# Nanobody replacements against Spore-associated protein A

A methionine lies exposed on the strands of Spore-associated protein A, from Streptomycetaceae, offering a nanobody a nonpolar patch among polar and acidic neighbours. All structures and binding effects here are computed predictions, not experimental findings.

Target: MTAGLLFVSASAAGAVGYGLCGSGHQLVDSAPIGSLGTAYLTWNAKAGTNCVVVVRKEPGAAVSMNAMIGRDDGVQDVDSGYYTSYAGPVFVNGRGSCIDWGGVIQNQEVNRWNSHCG

Starting nanobody, numbered sequentially: QVQLVETGGGLVQPGGSLRLSCTASGFTISDNTLYWVRQAPGKGLEWLSGIFGGGRFKSYARSVKGRFTISRDNAKNTLYLQMNSLQPDDTAVYFCVKLVSDDSGEPGKDYWGQGTQVTVSS

Here is the predicted structure of the unmutated complex.
Amino acid sequence: MTAGLLFVSASAAGAVGYGLCGSGHQLVDSAPIGSLGTAYLTWNAKAGTNCVVVVRKEPGAAVSMNAMIGRDDGVQDVDSGYYTSYAGPVFVNGRGSCIDWGGVIQNQEVNRWNSHCG
Amino acid sequence: QVQLVETGGGLVQPGGSLRLSCTASGFTISDNTLYWVRQAPGKGLEWLSGIFGGGRFKSYARSVKGRFTISRDNAKNTLYLQMNSLQPDDTAVYFCVKLVSDDSGEPGKDYWGQGTQVTVSS
Repeated sequence: MTAGLLFVSASAAGAVGYGLCGSGHQLVDSAPIGSLGTAYLTWNAKAGTNCVVVVRKEPGAAVSMNAMIGRDDGVQDVDSGYYTSYAGPVFVNGRGSCIDWGGVIQNQEVNRWNSHCG
Repeated sequence: QVQLVETGGGLVQPGGSLRLSCTASGFTISDNTLYWVRQAPGKGLEWLSGIFGGGRFKSYARSVKGRFTISRDNAKNTLYLQMNSLQPDDTAVYFCVKLVSDDSGEPGKDYWGQGTQVTVSS
């Protein structure tokens, strides 16, 4: 059999969807949204930005979805609409701040407050 | 029992404004995620705006951002949608929707108002 190395691409980040936050963003937390999907929180140390993507477990017909991120001072970014697979990415400059974040898929919501300070 | 009642629809000229109200009973709006959606003739549902995360976050569809403003008055248990710069393609029935927070994930469990008609004549 061939001795060649088959490199599986780094598609795992793309497969879970938080690769949509862009290169330089590393996963730092996730939160399940009931049984319907996951909110992912990422951080880019060079840019000083946090990013959230909300990804459905099962893509399909468009349903109501939200991705949301905010700072203690009231700055926020939200992506809301009817989507087939994901909401976001949404961003805030999170350097030196605590982050409120979360997501909604249909009738399931998750929120995390005052997290990931610094 | 949960009820949502929309008021404030009507006929306006292009460029006009309306404020829709959604009065809630049977639950406290301050602890709940609420949406505005609309359905234009012959079209599917279009999500417009929401207030969620216990009121921490507000959001708008691209089609209405800058023209529509969601707000609430917790003392009156009422959600509002201020609609400015209305155009004929804003003609629709507008609904207030309460998200049901349970693990079932069943689509038909959200509570809906009866809707209020908005007509923008060109």

That methionine, M68, lies against binder F52 and F57 in CDR2. Nearby, binder T33, Y35 and S59 hydrogen-bond to target E109, N66 and S80, respectively.

## Trial 1: T to S at position 28, V to G at 100, D to N at 110

Predicted affinity shows little departure from the starting design, which remains the running best. Binder position 28 has no stable contact either way, and 100 and 110 still only graze target N107. Binder F52 loses its packing against target M68.

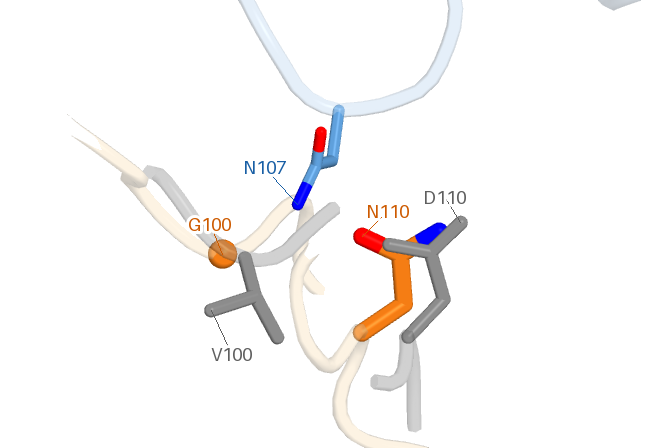
V to G at 100 and D to N at 110 near target N107, with old side chains gray, new ones orange and target residues blue. Throughout, dashed lines are the polar contacts of just the one model drawn; the text follows the consensus of the predictions, so the two can differ.

## Trial 2: D to L at position 110

Against the running best, this replacement lowers predicted affinity. The CDR3 aspartate only brushes target N107, yet the leucine variant cannot be placed reliably. A polar group may suit this edge better.

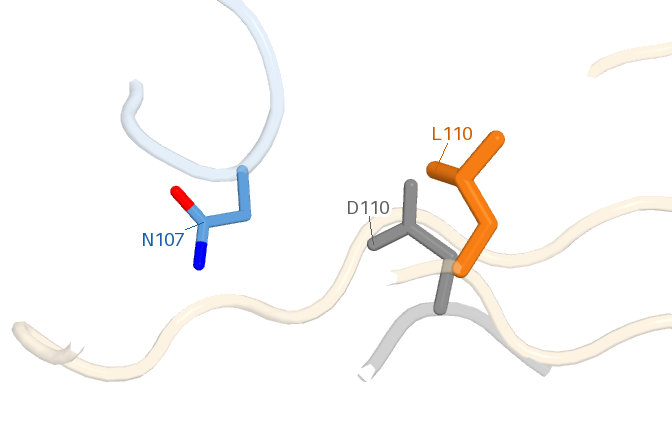
D to L at 110, with target N107.

## Trial 3: F to V at position 57

Modelled binding is weaker, with no dependable pose. The phenylalanine spans target M68, I69, Q76, V78 and D100, a surface valine is probably too small to cover.

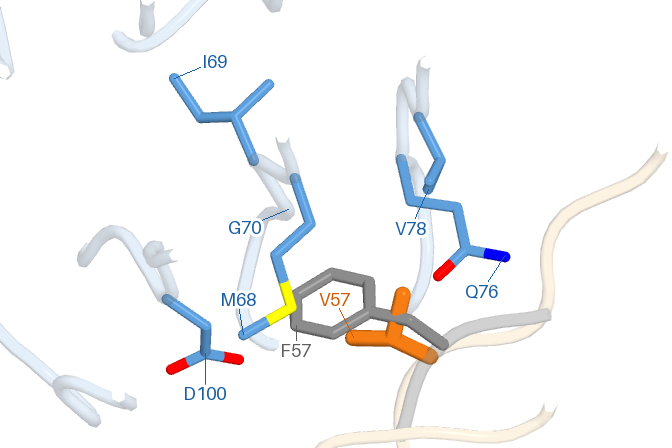
F to V at 57, with target M68, I69, Q76 and V78.

## Trial 4: F to I at position 52, V to R at 100, K to P at 109

These replacements are predicted to favor complex formation, and all three enter the running best. Binder I52 keeps the packing against target N66 and M68 but gives up V78. In CDR3, R100 skims target N107 as valine does, and position 109 still lacks a steady partner. The contacts do not reveal which replacement helps.

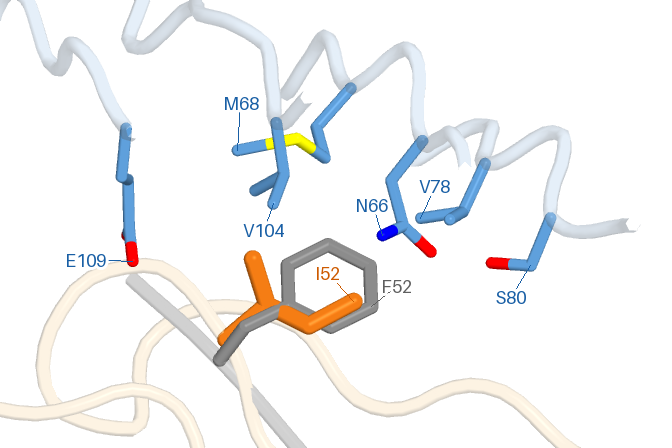
F to I at 52, with target N66, M68 and V78.

## Trial 5: L to Y at position 99, S to N at 101, E to L at 106

Computed affinity declines from the running best. Binder Y99 extends leucine's packing on target N107 to Q106, while position 101 stays unengaged. Backbone hydrogen bonds appear between binder L106 and target N107, and between binder D102 and target Q108. These added contacts leave the decline unexplained.

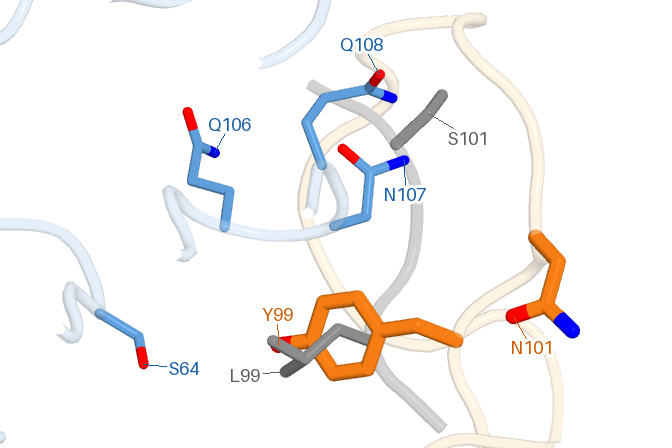
L to Y at 99 and S to N at 101, with target Q106, N107 and Q108.

## Trial 6: S to E at position 101

This replacement keeps predicted affinity near that of the running best and is not retained. Neither side chain holds a target contact, which may be why the charge is tolerated.

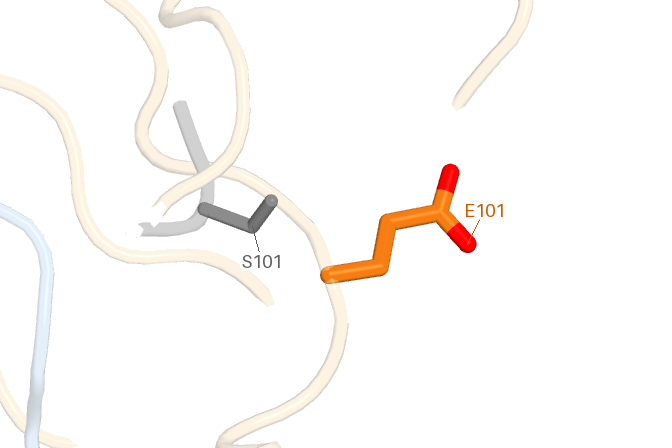
S to E at 101, with the old binder overlaid on the new pose and no target residue close enough to draw.

## Trial 7: R to V at position 100

Binding after this reversion is predicted to be weaker. Arginine therefore appears to contribute in this background, although losing its glancing contact with target N107 hardly explains why.

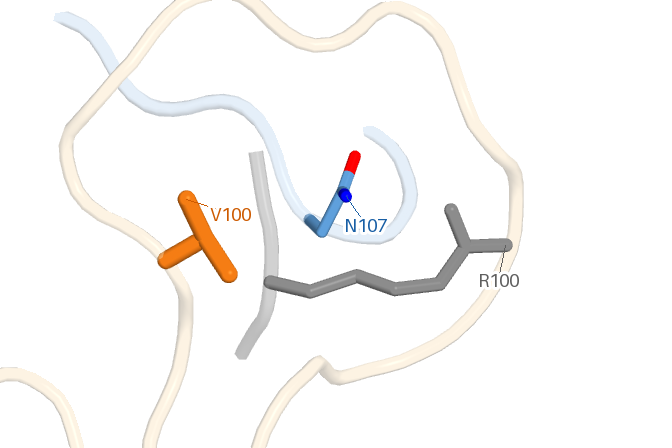
R to V at 100 near target N107, with the old binder overlaid on the new pose.

## Trial 8: I to T at position 52

This replacement is expected to strongly disfavor complex formation, and no reliable pose emerges. Isoleucine rests against target N66 and M68. Threonine is similarly branched but smaller and polar, and presumably covers the methionine poorly.

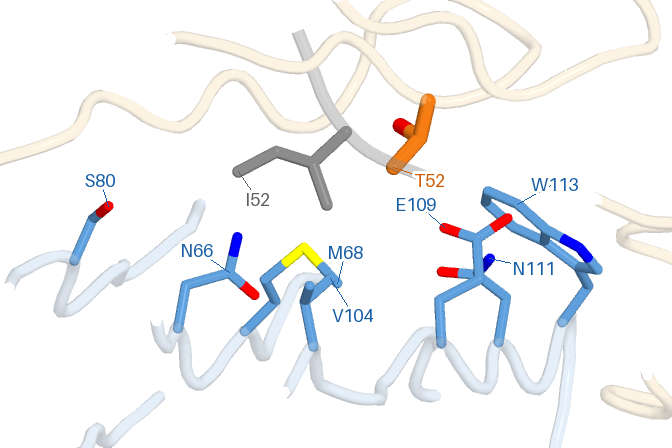
I to T at 52, with target N66, M68 and V104.

## Trial 9: S to R at position 59

Predicted affinity falls far below the running best. The CDR2 serine hydrogen-bonds to target S80, whereas the arginine variant finds no convincing placement. There may be no room for a long, charged side chain.

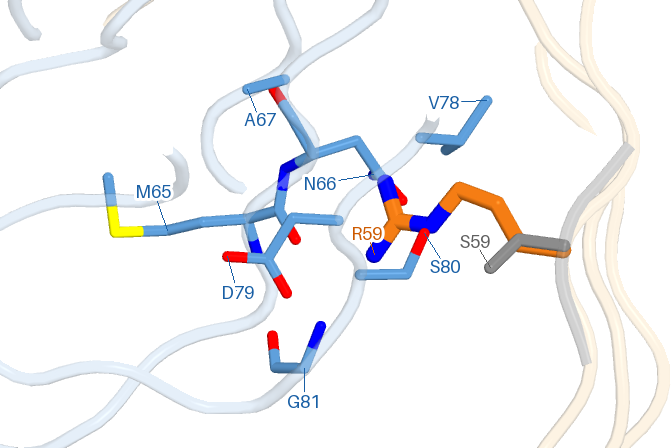
S to R at 59, overlaid on the earlier pose, with target N66, V78 and S80.

## Trial 10: D to K at position 102

Relative to the running best, this charge reversal sharply lowers modelled affinity and leaves the pose uncertain. The aspartate has no persistent target contact at this stage, so contacts do not explain the loss. Altered CDR3 shape or electrostatics might.

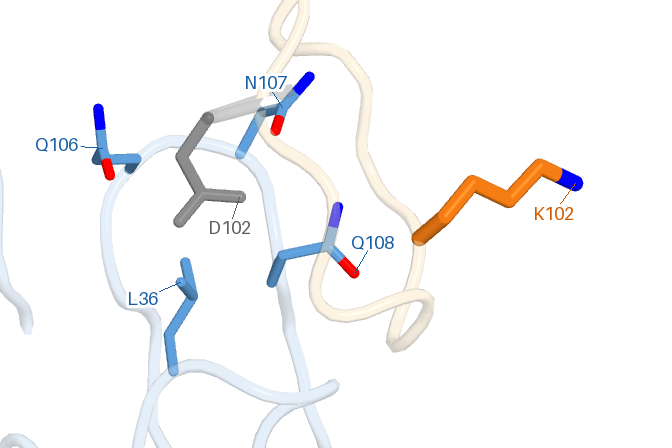
D to K at 102, overlaid on the earlier pose, with target Q106, N107 and Q108.

## Trial 11: T to E at position 33

Predicted binding is weaker. The CDR1 threonine's hydrogen bond to target E109 gives way to two neighbouring carboxylates, which probably repel. Binder W47 also loses its packing against target S80.

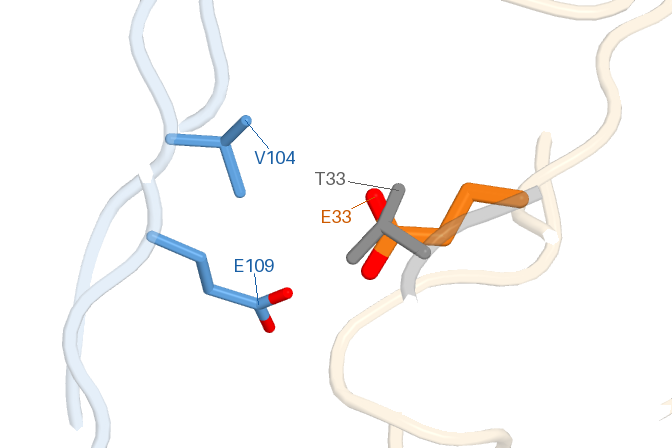
T to E at 33, with target V104 and E109.

## Trial 12: R to V at position 100, E to S at 106, D to N at 110

Together these are predicted to disfavor complex formation. Binder position 110 trades a hydrogen bond to target N107 for simple packing, while 100 still grazes that residue and 106 stays unengaged. The lost bond may matter, but valine at 100 is already unfavorable alone.

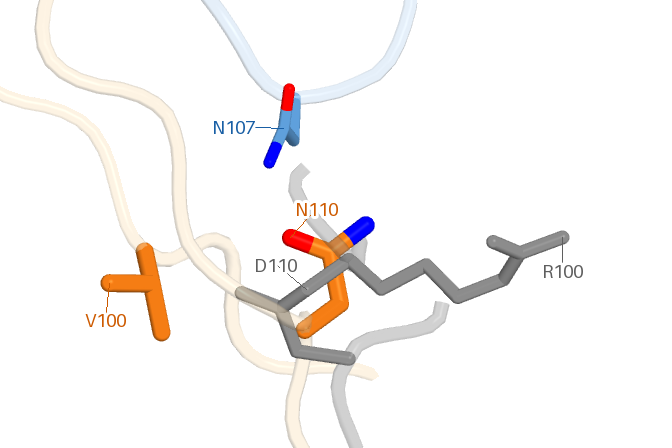
D to N at 110 and R to V at 100, with target N107.

## Trial 13: T to S at position 33

Computed affinity improves greatly, and serine joins the running best. The hydrogen bond to target E109 survives while the pose shifts. Binder W47 leaves target S80 and gains S64 and N107. Binder R56 gains packing against target D100 and loses its bond to the target's R71 backbone. Removing threonine's methyl group plausibly lets the whole interface settle differently.

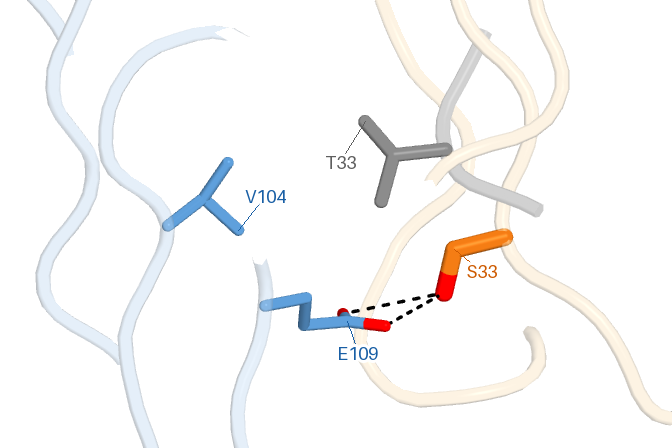
T to S at 33, with target V104 and E109.

## Trial 14: F to Y at position 57

Compared with the running best, this replacement greatly lowers predicted affinity. Tyrosine gains packing and a hydrogen bond with target D100 and keeps M68 and Q76, but loses I69, G70 and V78. The salt bridge from binder D103 to target R112 also disappears. Accommodating the hydroxyl seems to cost more than its bond returns.

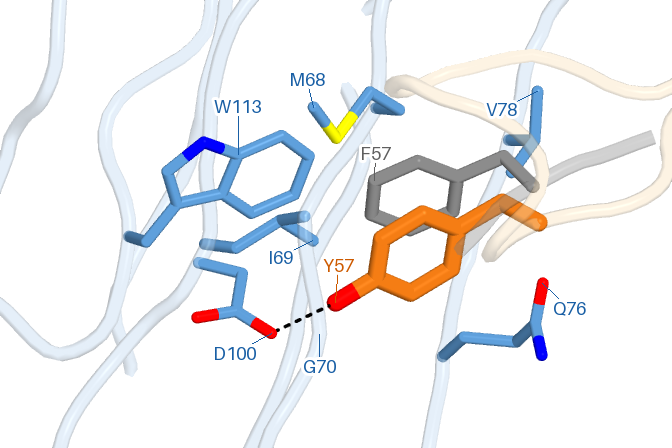
F to Y at 57, with target M68, I69, G70, V78 and D100.

## Trial 15: R to W at position 56, S to F at 59, S to R at 101

Modelled binding is much weaker, with no trustworthy pose. Tryptophan cannot reproduce binder R56's salt bridge to target D100, and phenylalanine lacks the hydroxyl of binder S59, which bonds to target N66 and S80. Binder S101 only skims target E109 and N111. The CDR2 replacements are the likelier causes, though neither is isolated.

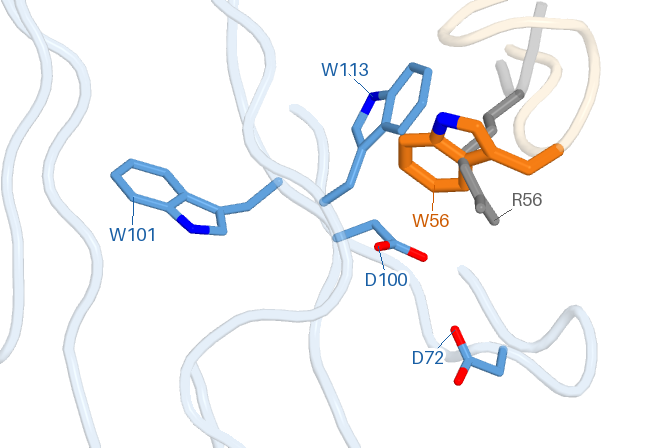
R to W at 56, with target D72, D100 and W113.

## Trial 16: D to E at position 110

This replacement is predicted to favor complex formation and enters the running best. Glutamate keeps aspartate's hydrogen bond and packing with target N107. Binder D103 exchanges its salt bridge to target R112 for a hydrogen bond to target N111. The extra methylene may give CDR3 room to adjust.

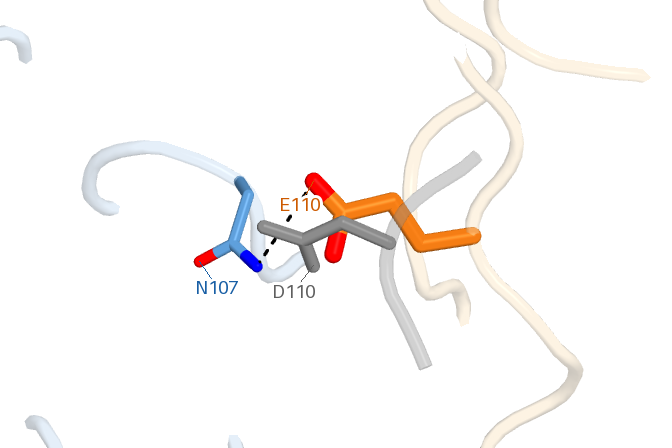
D to E at 110, with target N107.

## Trial 17: Y to N at position 35, I to L at 52, F to H at 57

Predicted affinity drops far below the running best, and the pose is unresolved. Asparagine may fall short of tyrosine's bond to target N66, leucine reshapes a side chain lying against target N66, M68 and V104, and histidine brings polarity beside M68. Their separate effects are unknown.

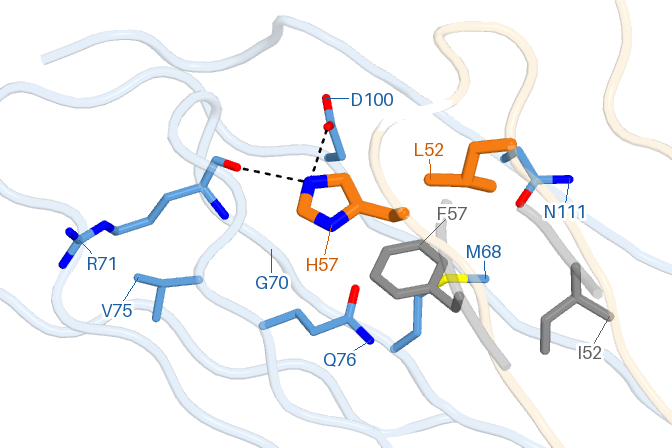
F to H at 57 and I to L at 52, with target M68, G70, Q76 and D100.

## What this target wants

The best design comes from trial 16 and is predicted to bind far better than the start. It carries S33, I52, R100, P109 and E110.

Final nanobody: QVQLVETGGGLVQPGGSLRLSCTASGFTISDNSLYWVRQAPGKGLEWLSGIIGGGRFKSYARSVKGRFTISRDNAKNTLYLQMNSLQPDDTAVYFCVKLRSDDSGEPGPEYWGQGTQVTVSS

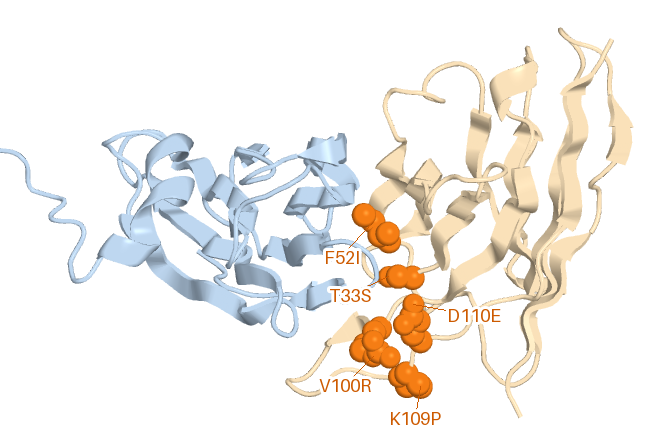
The final complex, with the target pale blue, the binder pale orange and side chains that differ from the start as orange spheres.

The predictions favor nonpolar cover over target M68: phenylalanine at binder position 57 and a substantial hydrophobic residue such as isoleucine at 52. Beside this core they favor small hydroxyl residues, with binder S33 bonding to target E109 and binder S59 to target N66 and S80. Binder Y35 bonds to target N66, binder R56 pairs with target D100, and framework W47 lies against target S64, Q106 and N107, though none of these three is tested alone.

In CDR3, the favored design has R100 and D102 making backbone-to-backbone hydrogen bonds along target N107, E109 and N111. Binder D102 also forms a salt bridge with target R112, and binder E110 holds target N107.

The predictions argue against valine or tyrosine at binder position 57, threonine at 52, bulk at 59, glutamate at 33, a return to valine at 100, lysine at 102 and leucine at 110.